# A helical minibinder on a NifU family protein

The surface this binder covered in the models was a helical face of a NifU family protein from Bacteroidota, possibly one domain of a longer chain. It was largely nonpolar, with methionines, isoleucines and small residues in the middle and polar side chains around the rim. The binder, an 83-residue miniprotein, laid its first two helices across it.

Target sequence: MPTTLSDTAKREILERVERALDGIRPHLAADGGDVEVVDLTPEGLLKVRWLGNCQSCHMTAITMKAGIEQVILGKVPEVTAVEAVN

Starting binder: SSAKKIVRKFIRFIKFFYKELPDEELFIKFVRSFIKQIQDFFKKEVDFDPEELQELKDNDLSAEELFDLFIRILKKMLRKLDQ

Backbone model:
């Protein structure tokens, strides 16, 4: 997406992202983790932050990152890539 | 026991993403990235047989074949860790 997103379009995209993440969150929560959406750039880069303080949370975030990216890319075509800010 | 917990999580995640990803190519991409992440961050905890790892990287497998193979390899690892 090379163009500017309207606030309404961005909100709608992020709602679909949140719905996609909701299917994943129970698996993160099982290890004491979570993920939050930080931003979506006009180019379609979704920025997320991994939440959780334990070794199990960190290991889960690392192992699930690949799958979460593919779920988002598959379900929300406006997203072109997923990047963790932390 | 730590290795067993890690391998069980891998099995759980592979099963979850096989069901969750609707497109065969997305699952195959997931597996490729997952193997790389395991090698980069879990090398000491999870030691793949090089021949089995090469089979997982084979471009000829369907998503179903890749899923079945990966699960079989991980369950074999669990059995060895239980000895």

Binder helix 1 ran from target Met59 past Met64 to Ile24 and Val71, with salt bridges to target Asp31 and Lys75. Helix 2 lay alongside, over target Ile62, Thr63 and Ala66. Each round made substitutions in the working design, meaning the best binder so far, and was compared with it. Every structure and verdict here came from computer prediction, with nothing measured at the bench.

## The aromatic face and its neighbors

Round 1 changed binder Phe16 and Phe17 both to Leu, and the pair was predicted to be tolerated. Leu16 kept target His27 but lost Ile24, while Leu17 kept Gly67 but lost Met64, Ile68 and Val71. Binder Lys9 also lost its polar contacts. New packing by binder Phe13 and Phe30 may have compensated. The working design was unchanged.

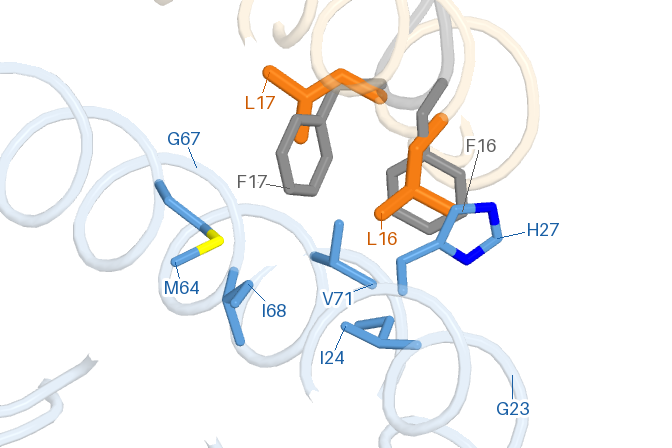
Phe16 to Leu and Phe17 to Leu, with old side chains in gray, new ones in orange and target residues, including Ile24, His27, Gly67 and Val71, in blue. These views use one predicted model apiece and draw its polar contacts as dashes; only those that persist from model to model count as bonds in the text.

In round 2, Ser2 to Met with Gln37 to Asn ranked level with the working design and was not kept. Position 2 had no lasting hold on the target either way. Gln37 had only grazed the surface, whereas Asn37 packed on target Ile62 and hydrogen-bonded to its backbone. That gain was perhaps offset by binder Phe41 and Phe42 losing target Ile62 and Met59, respectively.

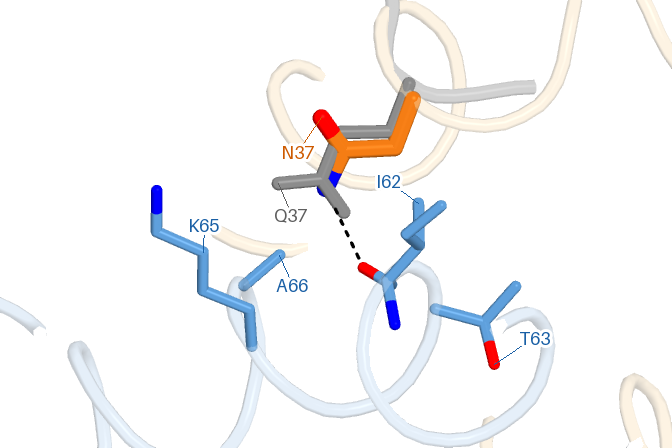
Gln37 to Asn, beside target Ile62, Thr63, Lys65 and Ala66.

Round 3 changed Phe13 to Gln, which was predicted to stabilize the complex. The ring had rested on target Thr60, Thr63 and Met64. Glutamine still packed on Met64, and it hydrogen-bonded to Thr63 and the backbone of Thr60. An amide probably suited this spot because it could satisfy polar groups that a ring merely covered. Gln13 entered the working design.

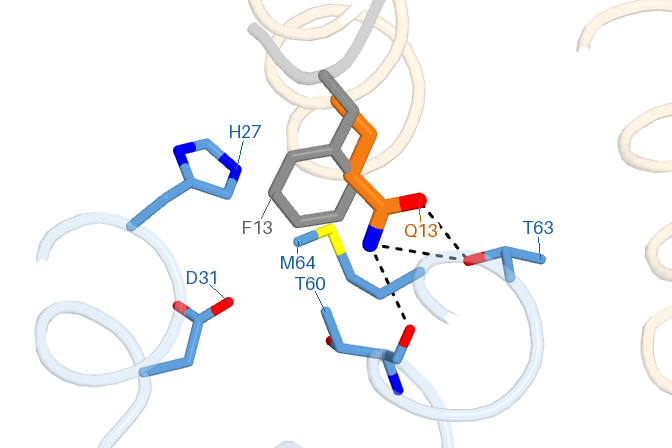
Phe13 to Gln, among target His27, Asp31, Thr60, Thr63 and Met64.

Ser33 to Thr, in round 4, was predicted to be neutral. The added methyl group turned a glancing contact with target Ala66 into packing, and binder Gln37 gained a hydrogen bond to the backbone of target Ile62. These additions apparently mattered little, and Ser33 stayed.

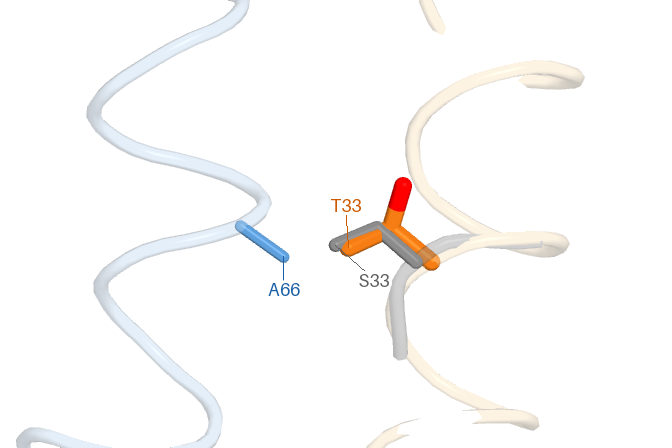
Ser33 to Thr, next to target Ala66.

Round 5 combined Phe17 to Asn with Ile38 to Phe and ranked far lower. The model could not place this binder reliably, so there were no new contacts to read. Asparagine would be a poor match for the nonpolar patch of target Met64, Gly67, Ile68 and Val71, and a ring at position 38, where Ile had only skimmed target Thr63, might crowd the binder's helices. Either could have been responsible.

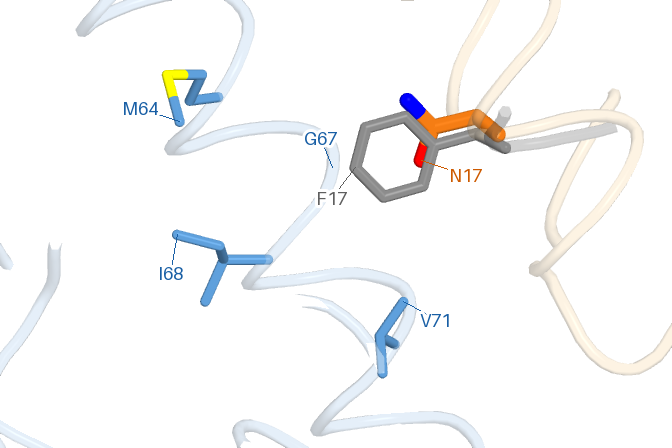
Phe17 to Asn, with target Met64, Gly67, Ile68 and Val71.

## Around target Met59 and His27

In round 6, Phe42 to Tyr was predicted to be tolerated. The ring still lay on target Met59 and Thr63, and its hydroxyl allowed a hydrogen bond to the Met59 backbone. Such a bond near the rim may do little more than replace one to water. The substitution was not adopted.

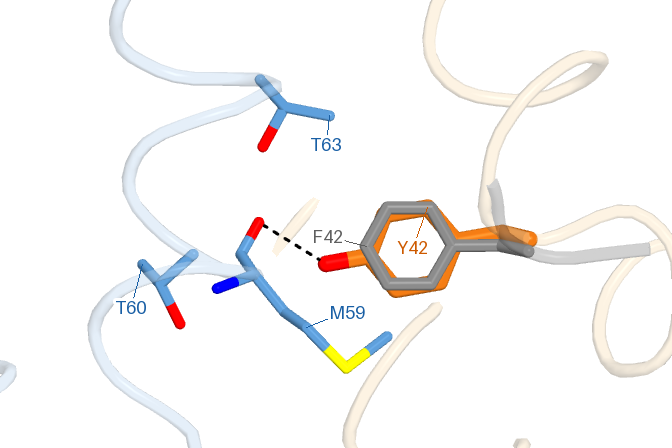
Phe42 to Tyr, near target Met59, Thr60 and Thr63.

Round 7, Ile38 to Lys, was predicted to be severely damaging and gave no dependable binding mode. Since Ile38 had hardly reached target Thr63, lost contact explained little. More likely it helped pack the binder's own helices, in a sheltered place unsuited to a charge.

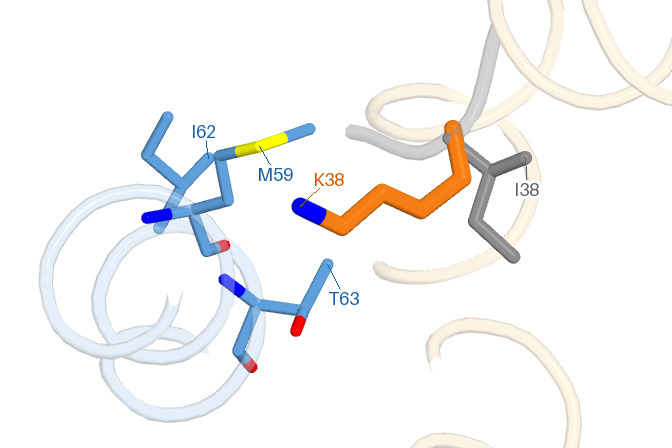
Ile38 to Lys, with the variant laid onto the earlier design's pose near target Met59, Ile62 and Thr63.

Phe16 to Gln, in round 8, was predicted to destabilize the complex greatly, and the binder's placement became uncertain. Phe16 had covered target Ile24 and His27. Because leucine had been accepted here in round 1, the position seemed to need nonpolar character more than a ring. The same exchange that had helped at position 13 did not suit a site one helical turn away.

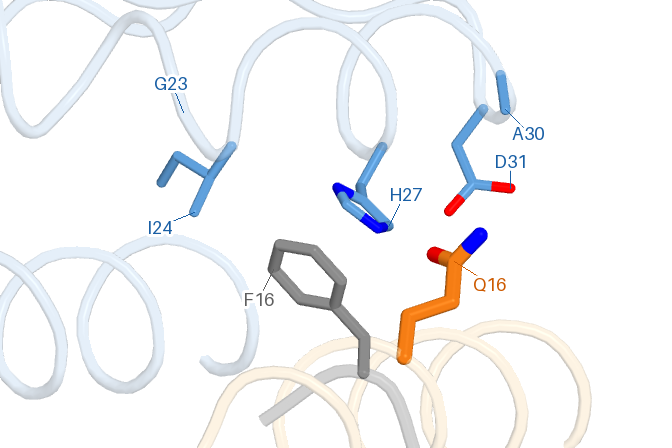
Phe16 to Gln, with target Gly23, Ile24, His27, Ala30 and Asp31.

Round 9 changed Ile6 to Leu and ranked about the same. Leucine packed on target Met59, which isoleucine had only brushed in the working design, and binder Gln13 added packing on target Thr63. Meanwhile the salt bridge from binder Glu20 to target Lys75 disappeared. Either aliphatic shape seemed acceptable, and Ile6 remained.

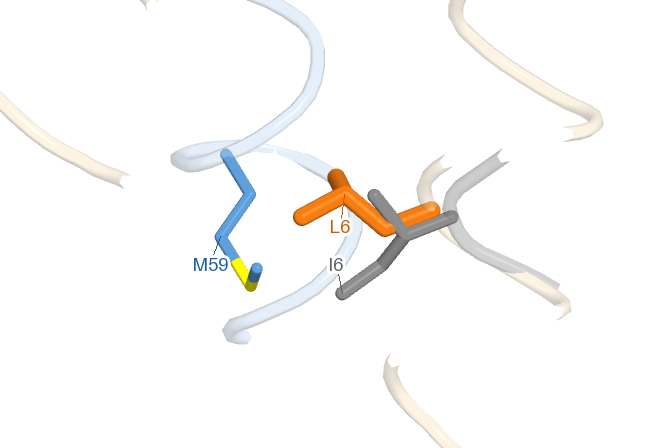
Ile6 to Leu, against target Met59.

## The patch around target Gly67 and its rim

Round 10 paired Phe17 to Leu with Phe42 to Tyr and ranked lower. The binder shifted on the target. Leu17 held only target Met64, with binder Phe16 moving onto Met64 and Ile68, while Tyr42 left Met59 and Thr63 for target His58. Binder Gln13 lost its hydrogen bond to Thr63. As Tyr42 alone had been neutral, suspicion fell on Leu17 or on the combination.

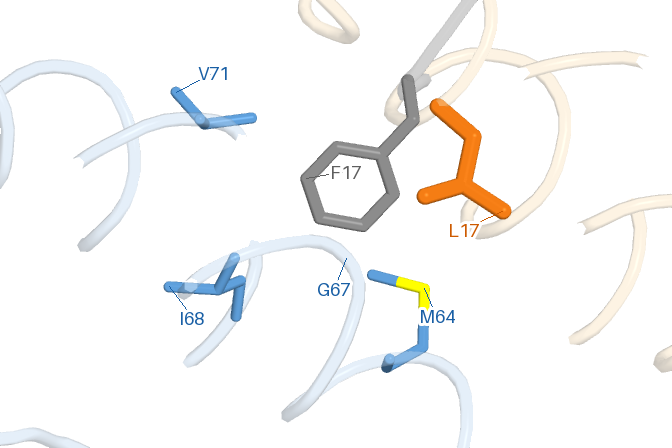
Phe17 to Leu, facing target Met64, Gly67, Ile68 and Val71.

In round 11, Leu26 to His was predicted to be advantageous. At the start of helix 2, leucine had scarcely met target Gln70 and Gly74, and histidine packed on both. A flat, polar ring plausibly suited this partly exposed rim, where glycine leaves the helix backbone accessible. His26 was carried forward.

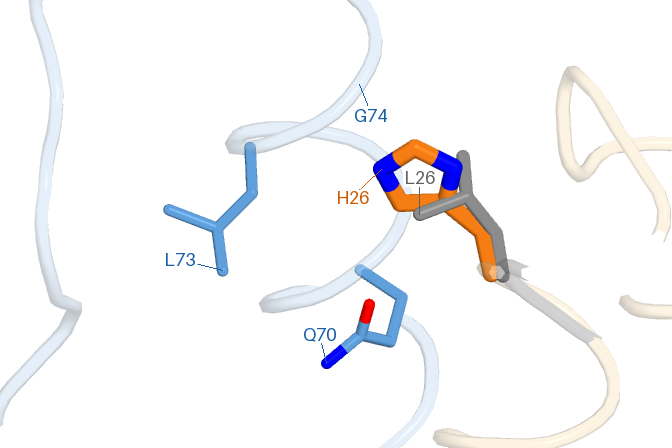
Leu26 to His, beside target Gln70, Leu73 and Gly74.

Phe17 to Leu with Phe42 to Val, in round 12, was predicted to be damaging. Leu17 reached only target Gly67, and Val42 no longer held Met59 or Thr63. Binder Lys9 and Phe10 picked up packing around target Thr60, evidently without making up the difference. Leucine again covered less of the patch than Phe17, although it was never tried alone and had been tolerated in the different setting of round 1.

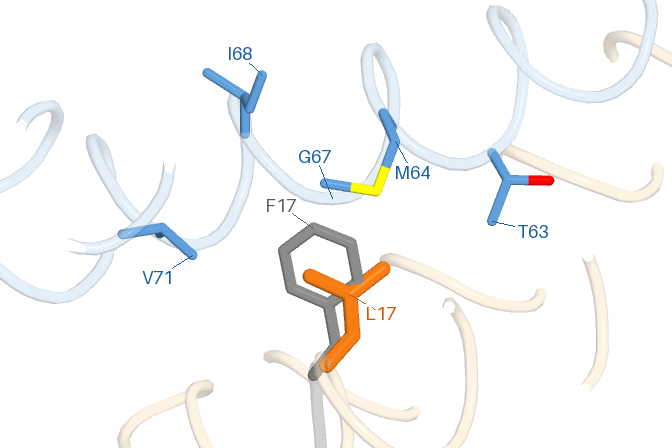
Phe17 to Leu, with target Thr63, Met64, Gly67, Ile68 and Val71.

Round 13 brought together Pro22 to Tyr, Phe30 to Asn and Ser33 to Trp, and ranked far lower. No convincing complex emerged. Pro22, in the loop, had touched target Gly74, Phe30 had covered Ala66 and Gly67, and Ser33 had sat just beside Ala66. A loosened loop, lost nonpolar cover and crowding by tryptophan were all possible causes.

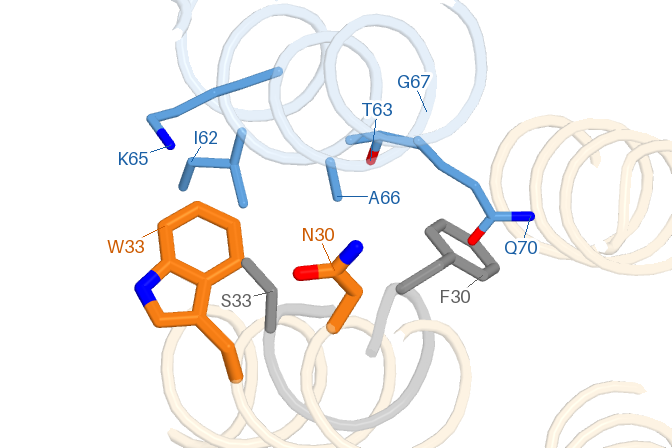
Phe30 to Asn and Ser33 to Trp, near target Ile62, Thr63, Ala66, Gly67 and Gln70.

In round 14, Glu20 to Phe with Phe42 to Gly was predicted to stabilize the complex greatly. Glu20 had formed a salt bridge with target Lys75. Phe20 instead packed among target Gly23, Ile24, Val71 and Lys75, exchanging a probably solvated ion pair for a broad nonpolar contact. Gly42 gave up target Met59 and Thr63, but binder Phe10 gained Met59. Binder Phe17 lost target Ile68, among other small rearrangements. Phe20 looked the likelier source of the gain, though neither substitution was tested alone. Both joined the working design.

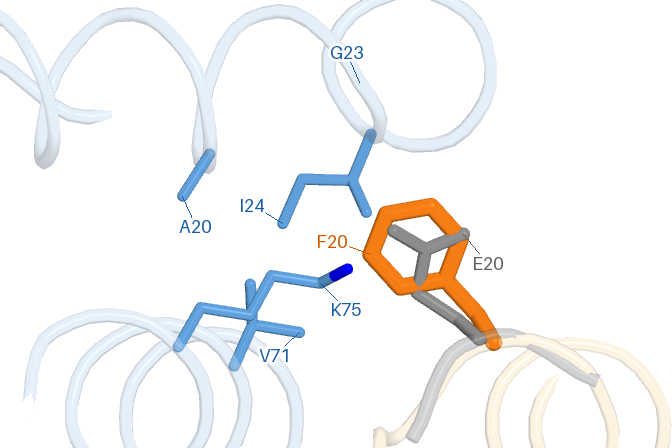
Glu20 to Phe, among target Ala20, Gly23, Ile24, Val71 and Lys75.

## Over target Ile62 and Thr63

Round 15, Phe34 to Tyr, was predicted to destabilize the complex. Tyrosine kept target Thr63 and Ala66 and added Ile62, and binder Gln13 gained a hydrogen bond to target Asp31, so the contacts did not explain the decline. One possibility was that the hydroxyl was buried without a partner. Phe34 stayed.

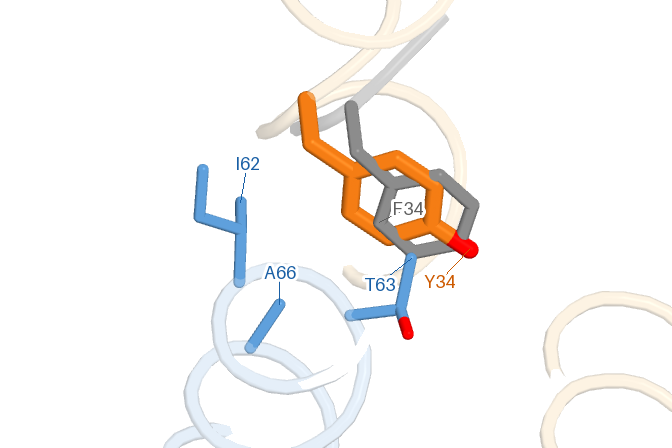
Phe34 to Tyr, over target Ile62, Thr63 and Ala66.

Round 16 changed Phe10 to Trp, Lys29 to Asn and Phe34 to Met, and ranked far lower. Trp10 kept target Met59 and Thr63, added Thr60 and hydrogen-bonded to Thr63. Asn29 packed on and hydrogen-bonded to target Gln70, which Lys29 had barely reached, while binder Phe30 lost it. Met34 held Thr63 but lost Ala66. Replacing the rigid ring at position 34 with a flexible chain was a plausible cause, but it was not isolated.

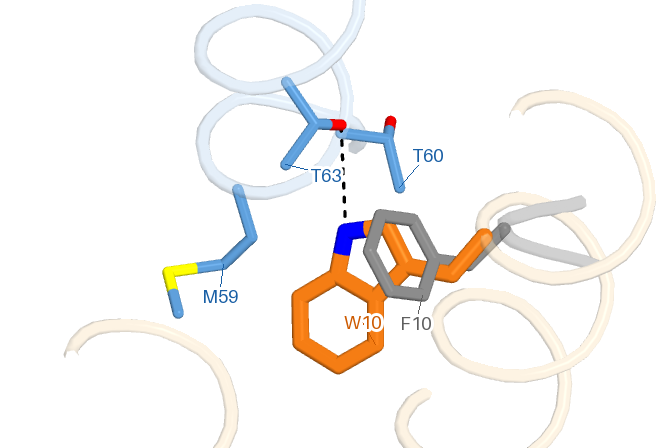
Phe10 to Trp, with target Met59, Thr60 and Thr63.

Phe10 to Trp, Gln39 to Ile and Lys44 to Asp, in round 17, together ranked higher. This time Trp10 added target Ile62 to Met59 and Thr63 and hydrogen-bonded to the Met59 backbone, as an indole can and a phenyl ring cannot. Binder Gln13 exchanged its hydrogen bonds at target Thr60 and Thr63 for one to Asp31, and Phe17 lost target Met64. Positions 39 and 44 stayed off the target but may have acted through the binder's fold, so the credit could not go to Trp10 alone. All three were retained.

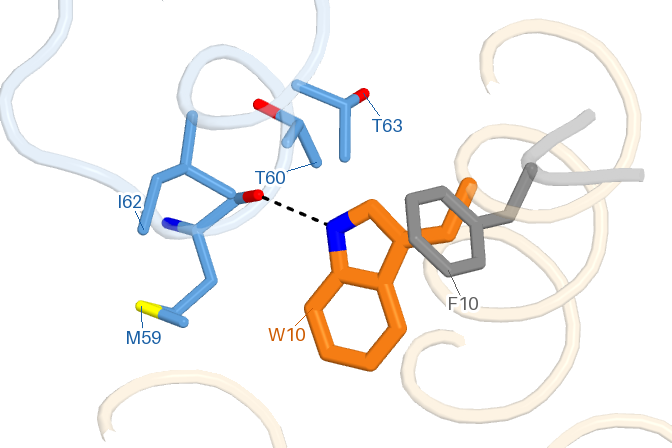
Phe10 to Trp, beside target Met59, Thr60, Ile62 and Thr63.

Round 18 combined Ile14 to Lys, Leu21 to Gly and Phe34 to Leu, and was predicted to be severely damaging. The model found no trustworthy arrangement. Ile14 had only grazed target Thr63 and may have supported the binder's core. Leu21 had packed on target Gln70 and Val71, and Phe34 on Ile62, Thr63 and Ala66. Each substitution reduced nonpolar bulk or added charge, and their effects could not be separated.

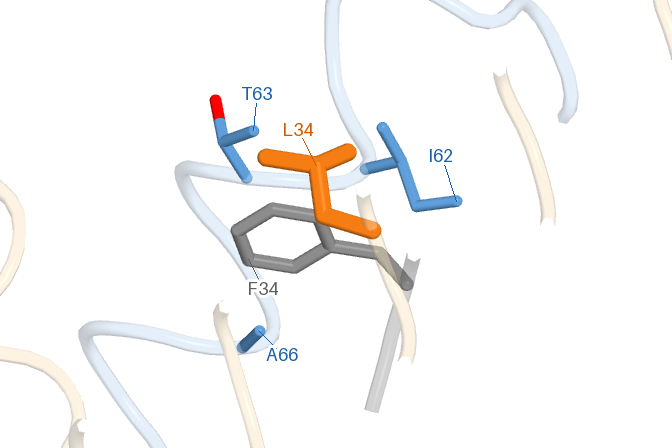
Phe34 to Leu, with the variant laid onto the earlier design's pose over target Ile62, Thr63 and Ala66.

## The whole interface

The best design was the one from round 17, which ranked far higher than the start and had a confidently predicted interface. It carried Trp10, Gln13, Phe20, His26, Ile39, Gly42 and Asp44.

Final binder: SSAKKIVRKWIRQIKFFYKFLPDEEHFIKFVRSFIKQIIDFGKDEVDFDPEELQELKDNDLSAEELFDLFIRILKKMLRKLDQ

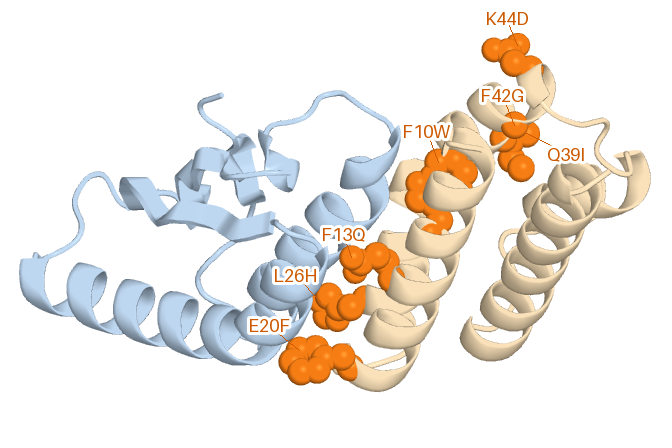
The final complex, with the target in pale blue, the binder in pale orange and side chains that differ from the start as orange spheres.

The predictions favored broad nonpolar cover on this target. That meant binder Phe16 on target Ile24 and His27, Phe17 on Gly67 and Val71, and Phe20 reaching between Gly23 and Lys75, with Leu21 beside them. On helix 2, binder Phe30 and Phe34 covered the stretch from target Ile62 to Gln70, and a large aromatic at binder position 10 covered target Met59.

Polar side chains were favored at particular places. Binder Gln13 ended up hydrogen-bonded to target His27 and Asp31, next to the salt bridge from binder Arg12 to Asp31, and binder His26 lay on the rim at target Gly74. Binder positions 6, 33, 37 and 42 accepted some variation.

The predictions argued against Gln at binder position 16, Tyr at 34 and Lys at 38, each of which was damaging alone. Less directly, since the evidence came from combined substitutions, they argued against shrinking the rings at binder positions 17, 30 and 34 or making them polar.